User: Here is a bacterial (d)CMP kinase, the target, and a 63-residue minibinder.

Target: MAKITIFGLAGTGTSSVGKILAAKLGYTFLSSGMLFRKMAQENDMSLQDFEKLTNQDPQYDKKLDREIKNFGEKNDNFVVESRLAWHFIPDSIKIKLECDFETRVKRVAARDKISFEEAREHTEFREKMIAERYRKYYGITDFTDEKFDLVIDTANIDVEAVVGKIEKVVVI

Starting binder: SNKELAERFAEIHFGDKSSSEVIQEKIKKLIREMPQGLINMLKYLFGLTDEEAKEVADYYLSQ

This is the structural model for those sequences.
């Protein structure tokens, strides 16, 4: 019986790892992306139109964070992938995935089908904005490895190996 | 309807608007590998009972 949270910056593999881990454990999987897409459906909007509507509006991020907190309080046997689930679900096993900046940018560029330079600029800007948002709204500035129960570098390791490392921590 | 909820779940979980065979196979794999996890996701996302969530999952198996 475990509550598992996965944190990682864009390009670290959090979604793939989270989905595979949940499947192997028979656990519920939830992510900020899933909740955002559900919210778009509830507003009868395409994902692209909803992204335009909600961009730069902190109330939607706060609503997603609140929903994740409530989910973690009321449920067990889950994997939650989000940026702040480790903070809002303090009784979770807290996993951090990390990866060097250039490898993360390369993965983002491939995923989004854009140039490396476009991905680099977007990644730098977004990570800076998000860090300021968490500081401003929640006073959260400390994402050091000490906050997490397991930290895994994903630059040169496949998804199955990452999942295997997490399973060892969850099972005693 | 069960079809409508099944299609909404696929979009939410996979990020894809799909009635395609690829997404149907991905959902069937979820049902086999984490049947209780899928039921719990459907219940949480759509406010369903156990039985209602099972009916949505069974819709995919009937395809």
């Amino acid at each position: 019986m475990a509550k598992i949270t996965i944190f990682g910056l864009a390009g670290t593999g959090t979604s793939s790892v989270g989905k595979i881990l949940a499947a192997k454990l028979g656990y519920t999987f939830l992510s900020s992306g899933m909740l955002f897409r559900k919210m778009a459906q509830e507003n009868d909007m395409s994902l692209q139109d909803f992204e335009k509507l909600t961009n730069q509006d902190p109330q939607y991020d706060k609503k997603l964070d609140r929903e994740i907190k409530n989910f973690g309080e009321k449920n067990d046997n889950f994997v939650v992938e989000s940026r702040l689930a480790w903070h809002f679900i303090p009784d979770s096993i807290k996993i951090k995935l990390e990866c060097d900046f250039e490898t993360r940018v390369k993965r983002v560029a491939a995923r989004d089908k854009i140039s490396f330079e476009e991905a680099r600029e977007h990644t730098e800007f977004r990570e800076k904005m998000i860090a300021e948002r968490y500081r401003k709204y929640y006073g959260i500035t400390d994402f050091t490895d000490e906050k997490f129960d397991l930290v895994i570098d994903t630059a040169n390791i496949d998804v199955e190996a990452v999942v295997g490392k997490i399973e060892k921590v969850v099972v005693i | 309807s069960n079809k409508e909820l099944a299609e909404r779940f696929a979009e939410i979980h996979f990020g894809d608007k799909s009635s395609s065979e690829v997404i149907q196979e991905k959902i069937k794999k979820l049902i086999r590998e984490m049947p209780q996890g899928l039921i719990n996701m459907l219940k949480y996302l759509f406010g369903l009972t156990d039985e209602e969530a099972k009916e949505v999952a069974d819709y995919y198996l009937s395809q």

How does the binder sit?

Advisor: All structures and binding outcomes here are computed predictions, and none has been measured. On the binder's first helix, R8 and E11 hydrogen-bond to target Q41, I12 rests against target M34, K38 and Q41, and H13 makes a backbone hydrogen bond to target K19. The binder's loop residue M34 lies on target A22 and A23. Its third helix sets N40, M41, Y44 and L45 against target T28, F29, L30, K38, E67 and F71.

User: Taking the best design so far as the incumbent each time, how does the binder mutation E33->V affect binding?

Advisor: Predicted binding is essentially unaltered. E33, on the second helix, only grazes target A23. Valine settles against that alanine, but the small nonpolar contact brings no clear gain, so the starting design stays.

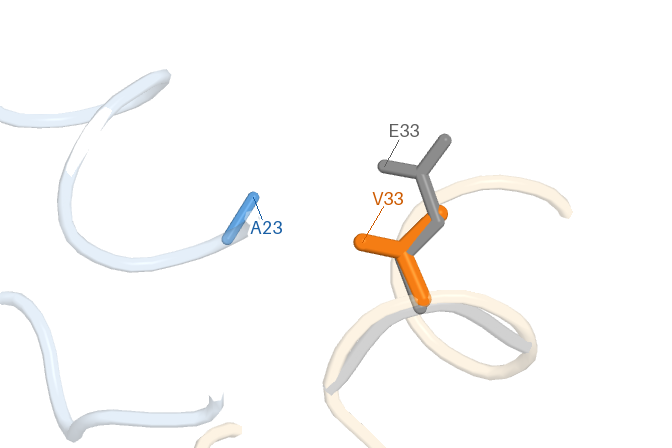
E33->V beside target A23, with the old side chain gray, the new one orange and target residues blue. Here and below, any dashes link polar atoms that lie close in one sampled model; only those that persist from model to model count as bonds in the text.

User: Would L45->K give me a better binder?

Advisor: No, a far worse one is predicted. L45, on the third helix, leans on target K38, and with lysine there is no reliable pose. Leucine probably suits the hydrocarbon stem of K38, whereas lysine brings a like charge.

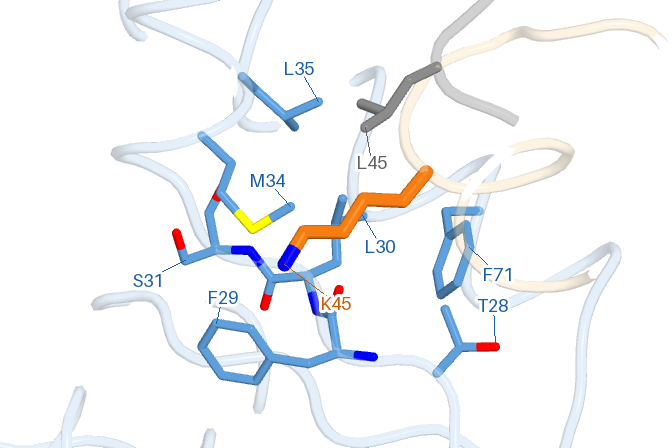
L45->K laid onto the earlier pose, near target F29, L30, M34, L35 and F71.

User: Does H13->K undermine what the incumbent does well?

Advisor: Yes, severely, in the prediction. H13 makes its backbone hydrogen bond to target K19, while the variant has no dependable placement. Trading a ring for a flexible positive chain beside another lysine may be the cause.

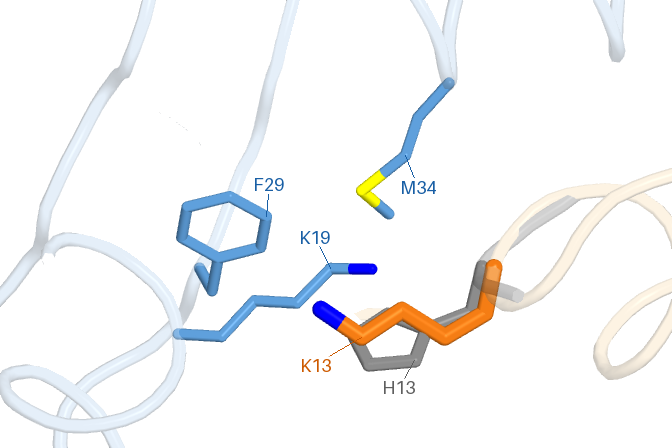
H13->K laid onto the earlier pose, with target K19, F29 and M34.

User: What is the effect of E33->A?

Advisor: Binding is expected to stay about level. Alanine brushes target A23 as glutamate does, and binder N40 loses touch with target T28. Position 33 seems tolerant, and the incumbent stands.

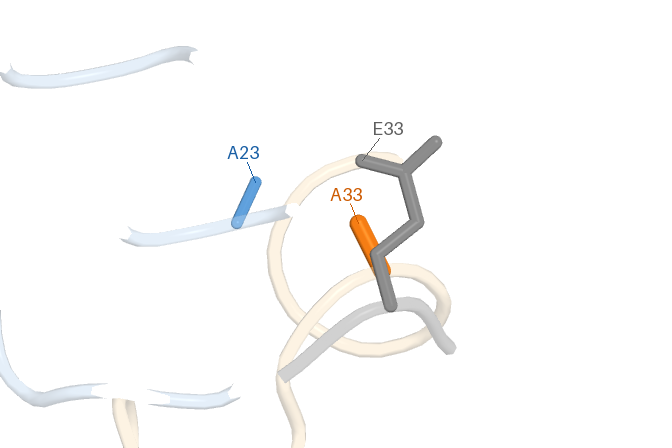
E33->A next to target A23.

User: Would I27->M make a better binder?

Advisor: Yes, a better one is predicted, and it becomes the incumbent. Neither isoleucine nor methionine at this second-helix position touches the target consistently, so the contacts leave the gain unexplained.

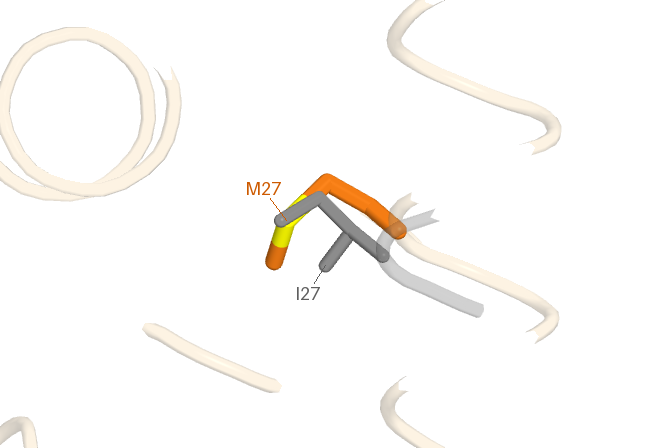
I27->M, with no target residue close enough to draw.

User: Does Y44->K undermine the incumbent?

Advisor: No, it builds on it, with improved predicted binding. Y44, on the third helix, lies against target L30, E67 and F71 and hydrogen-bonds to E67. Lysine keeps L30 and F71 but gives up the E67 contacts. Its hydrocarbon stem apparently replaces the ring well enough, and a positive charge may suit the acidic neighbour.

Elsewhere, binder H13 gains contact with target M34, binder L30 with target A23, and binder K26 forms a salt bridge with target E160. Binder M34 leaves target A22 and A23, and binder N40 leaves target T28. The gain could owe something to this resettling. K44 is carried forward with M27.

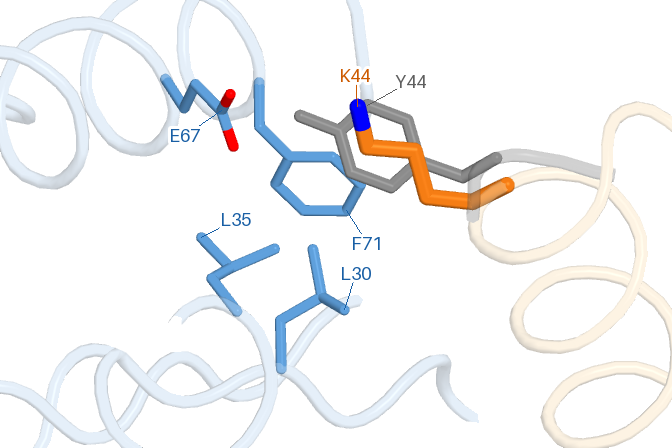
Y44->K among target L30, L35, E67 and F71.

User: How would you characterise G37->F?

Advisor: Predicted binding suffers greatly. G37, on the third helix, shares a backbone-to-backbone hydrogen bond with target G26, and the variant finds no convincing pose. Such a close approach probably leaves no room for a ring.

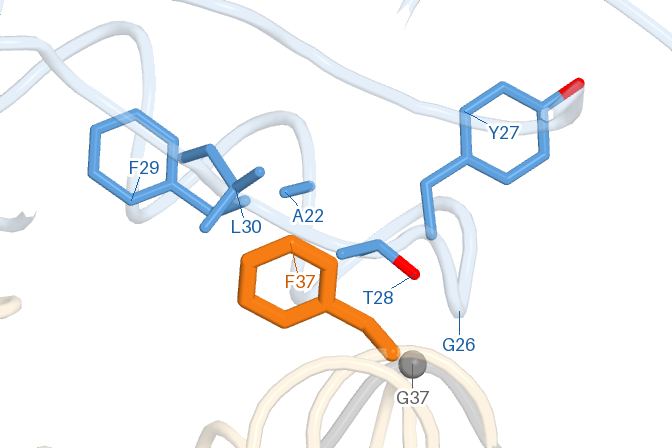
G37->F laid onto the earlier pose, near target A22, G26, Y27 and T28.

User: Would I12->L, H13->F and S20->D together give me a better binder?

Advisor: No, the prediction is far worse. L12 retains the backbone hydrogen bond to target R37 and now leans on it, as well as K38 and Q41, but loses target M34. F13 keeps histidine's contacts with target K19, F29 and M34. Loop position 20 has no lasting contact either way.

Binder M34 returns to target A22 and A23, binder L30 leaves target A23 and K24, and the salt bridge to target E160 breaks. This design cannot tell us which mutation is responsible.

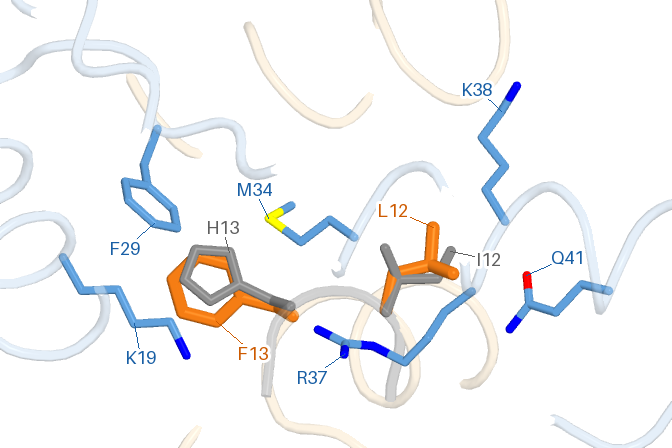
I12->L and H13->F with target K19, F29, M34, R37, K38 and Q41.

User: Does S20->D alone undermine the incumbent?

Advisor: Yes, the predicted loss is large. S20 has no stable contact with the target, yet with aspartate the binder cannot be placed reliably. The contacts do not say why.

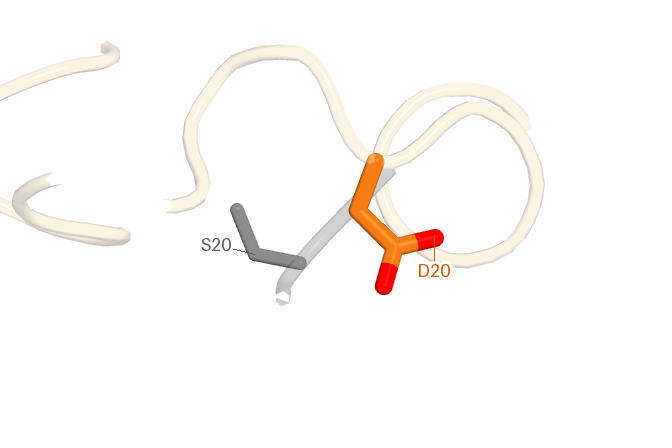
S20->D laid onto the earlier pose, with no target residue near enough to draw.

User: And what does H13->F do alone?

Advisor: Modelled binding falls sharply. Phenylalanine keeps the backbone hydrogen bond to target K19 and still touches K19 and M34, but loses target F29 as the pose shifts. Binder M34 moves onto target A22 and A23, and binder L45 gains a backbone hydrogen bond to target K38. Binder L30 comes off target A23 and K24, and the E160 salt bridge goes. In this setting, the larger ring seems to unsettle the wider fit.

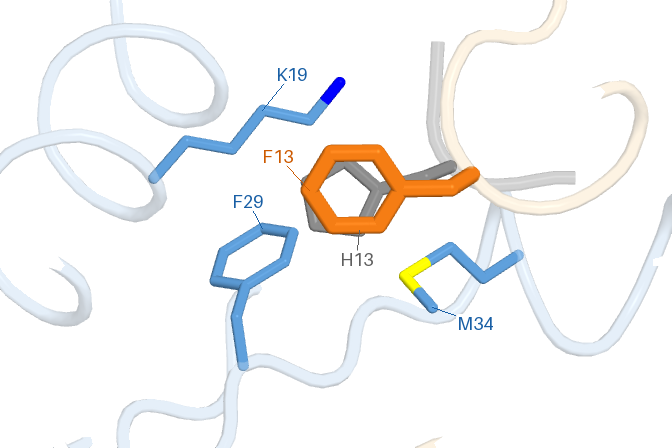
H13->F with target K19, F29 and M34.

User: Would R8->K be a better binder?

Advisor: No, it is expected to be much worse. R8 both rests on and hydrogen-bonds to target Q41, while lysine yields no trustworthy pose. The charge is unchanged, so arginine's reach and flat, hydrogen-bonding tip are probably what matter.

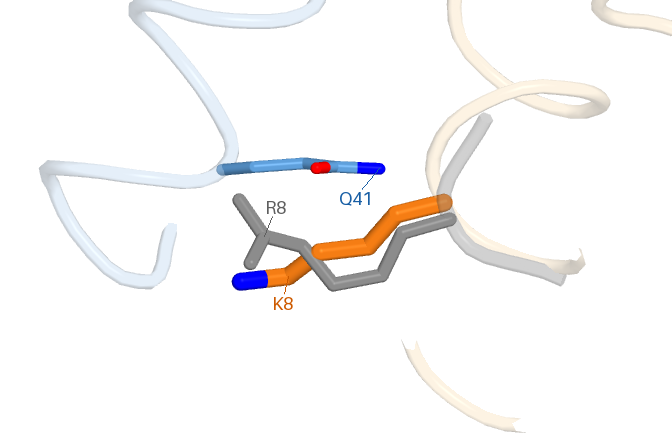
R8->K laid onto the earlier pose, beside target Q41.

User: Do I12->D, F14->L and K44->W together undermine the incumbent?

Advisor: Yes, heavily, by prediction. In the incumbent, I12 sits on target M34, K38 and Q41, F14 on target K19, and K44 on target L30 and F71. The variant has no credible pose. A charge in a nonpolar contact, a lost ring or added bulk could each contribute, but none is isolated.

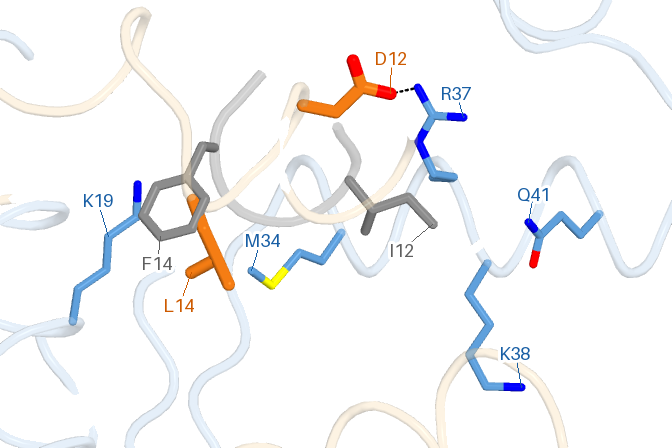
I12->D and F14->L with target K19, M34, R37, K38 and Q41.

User: What is the effect of I12->L by itself?

Advisor: Predicted binding suffers badly. Isoleucine fits against target M34, K38 and Q41 and makes a backbone hydrogen bond to R37, but leucine leaves the pose uncertain. The two are the same size and similarly hydrophobic, which suggests that the position of the branch matters.

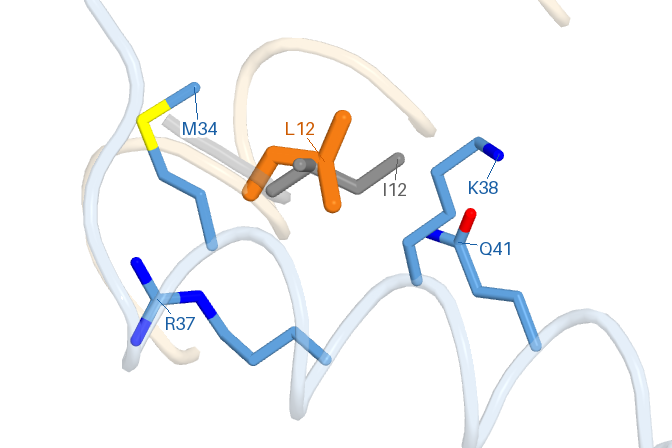
I12->L among target M34, R37, K38 and Q41.

User: Would M34->N give me a better binder?

Advisor: No, a far poorer one is computed. In the incumbent, binder M34 lies on target L25 and G26, and with asparagine no clear pose emerges. A shorter, polar side chain may cover that patch less well in this setting.

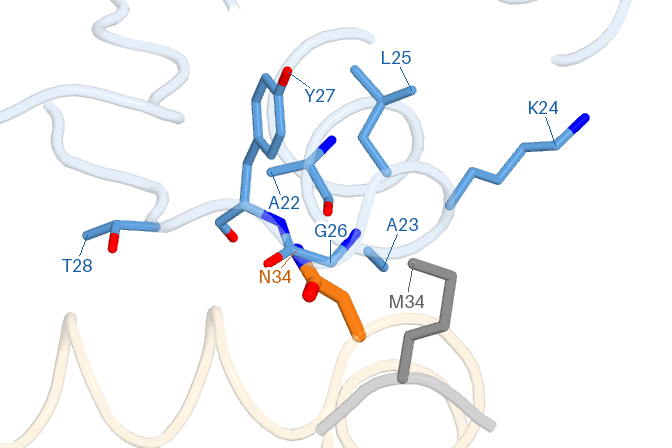
M34->N laid onto the earlier pose, beside target A22 through T28.

User: Does G37->P undermine the incumbent?

Advisor: Yes, predicted binding is far weaker, with no dependable pose. Proline lacks a backbone NH and adds a rigid ring where glycine hydrogen-bonds to target G26. Together with the phenylalanine result, this suggests that the site needs glycine's small size.

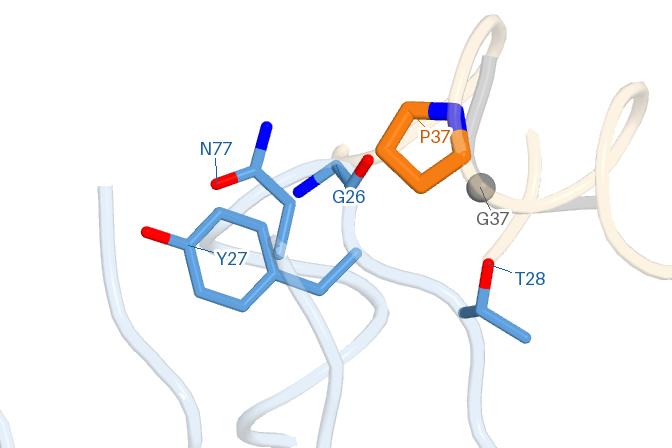
G37->P laid onto the earlier pose, near target G26, Y27, T28 and N77.

User: How does combining H13->F, S20->D and M34->N affect binding?

Advisor: Predicted binding improves greatly, making this the incumbent. F13 preserves histidine's backbone hydrogen bond to target K19 and its contacts with target K19, F29 and M34. N34 keeps target G26 but lets go of L25, and D20 has no persistent contact. Binder D16 also comes close to target D112, a like-charge pairing that would not ordinarily help.

Each of these mutations alone is predicted to be far worse, so the gain belongs to the combination. Perhaps the smaller residue at 34 lets the binder accommodate F13 without losing target F29, but the contacts do not establish that.

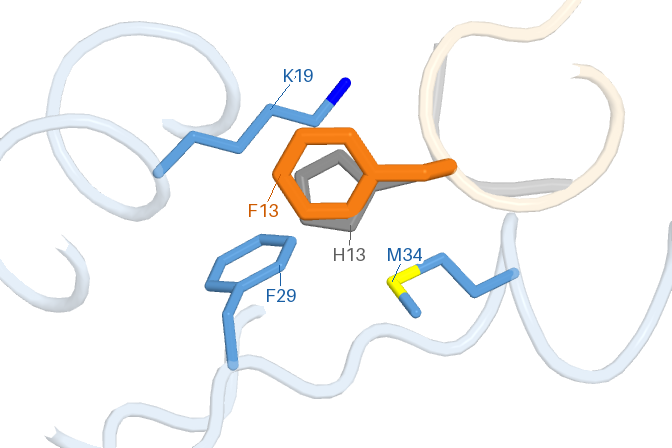
H13->F with target K19, F29 and M34.

User: Would I12->E make a better binder than that?

Advisor: No, a much worse one is predicted. Glutamate loses isoleucine's hold on target M34, R37, K38 and Q41, and binder R8 loses target Q41 too. Binder F9 now touches target M34, and binder I23 and K26 touch target I20, without making up the loss. Despite the positive residues nearby, this site appears to need a nonpolar shape more than an opposite charge.

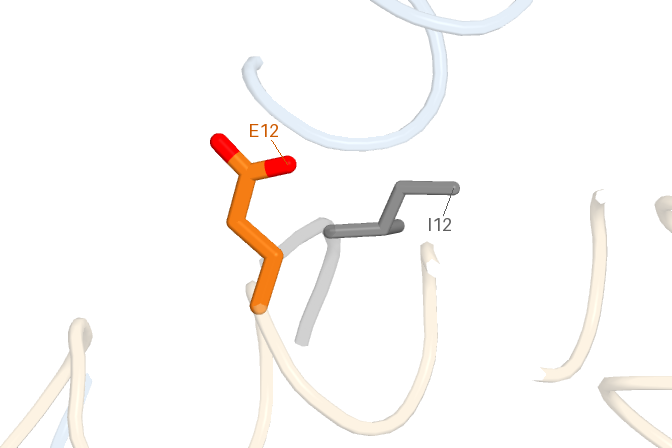
I12->E with the old binder laid onto the new pose and no target residue close enough to draw.

User: Which design is best overall?

Advisor: The one carrying H13->F, S20->D, I27->M, M34->N and Y44->K.

Final binder: SNKELAERFAEIFFGDKSSDEVIQEKMKKLIRENPQGLINMLKKLFGLTDEEAKEVADYYLSQ

It is predicted to bind far better than the start, and its interface is modelled with confidence. Here binder M27 reaches target K19 and I20, binder L30 lies on target I20 and A23, and K44 adds a salt bridge with target E67.

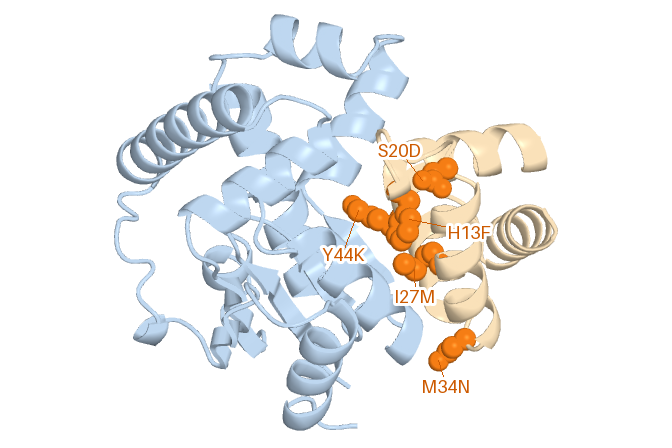
The final complex, with the target pale blue, the binder pale orange and side chains that differ from the start as orange spheres.

User: So what does this target want from a binder?

Advisor: On the binder's first helix, the predictions favor arginine at 8 for target Q41, isoleucine at 12 against target M34, K38 and Q41, and a ring at 13 between target K19, F29 and M34. On the third helix, they favor glycine at 37 against target G26, lysine at 44 across target L30, F71 and E67, and leucine at 45 on target K38. Methionine is preferred to isoleucine at 27, while 33 accepts glutamate, valine or alanine. E11 and M41 also touch the target, but their alternatives are untested.

The predictions argue against lysine at 8, 13 or 45, leucine or an acidic residue at 12, and phenylalanine or proline at 37. They favor F13, D20 and N34 as a set, so avoid introducing any of them alone.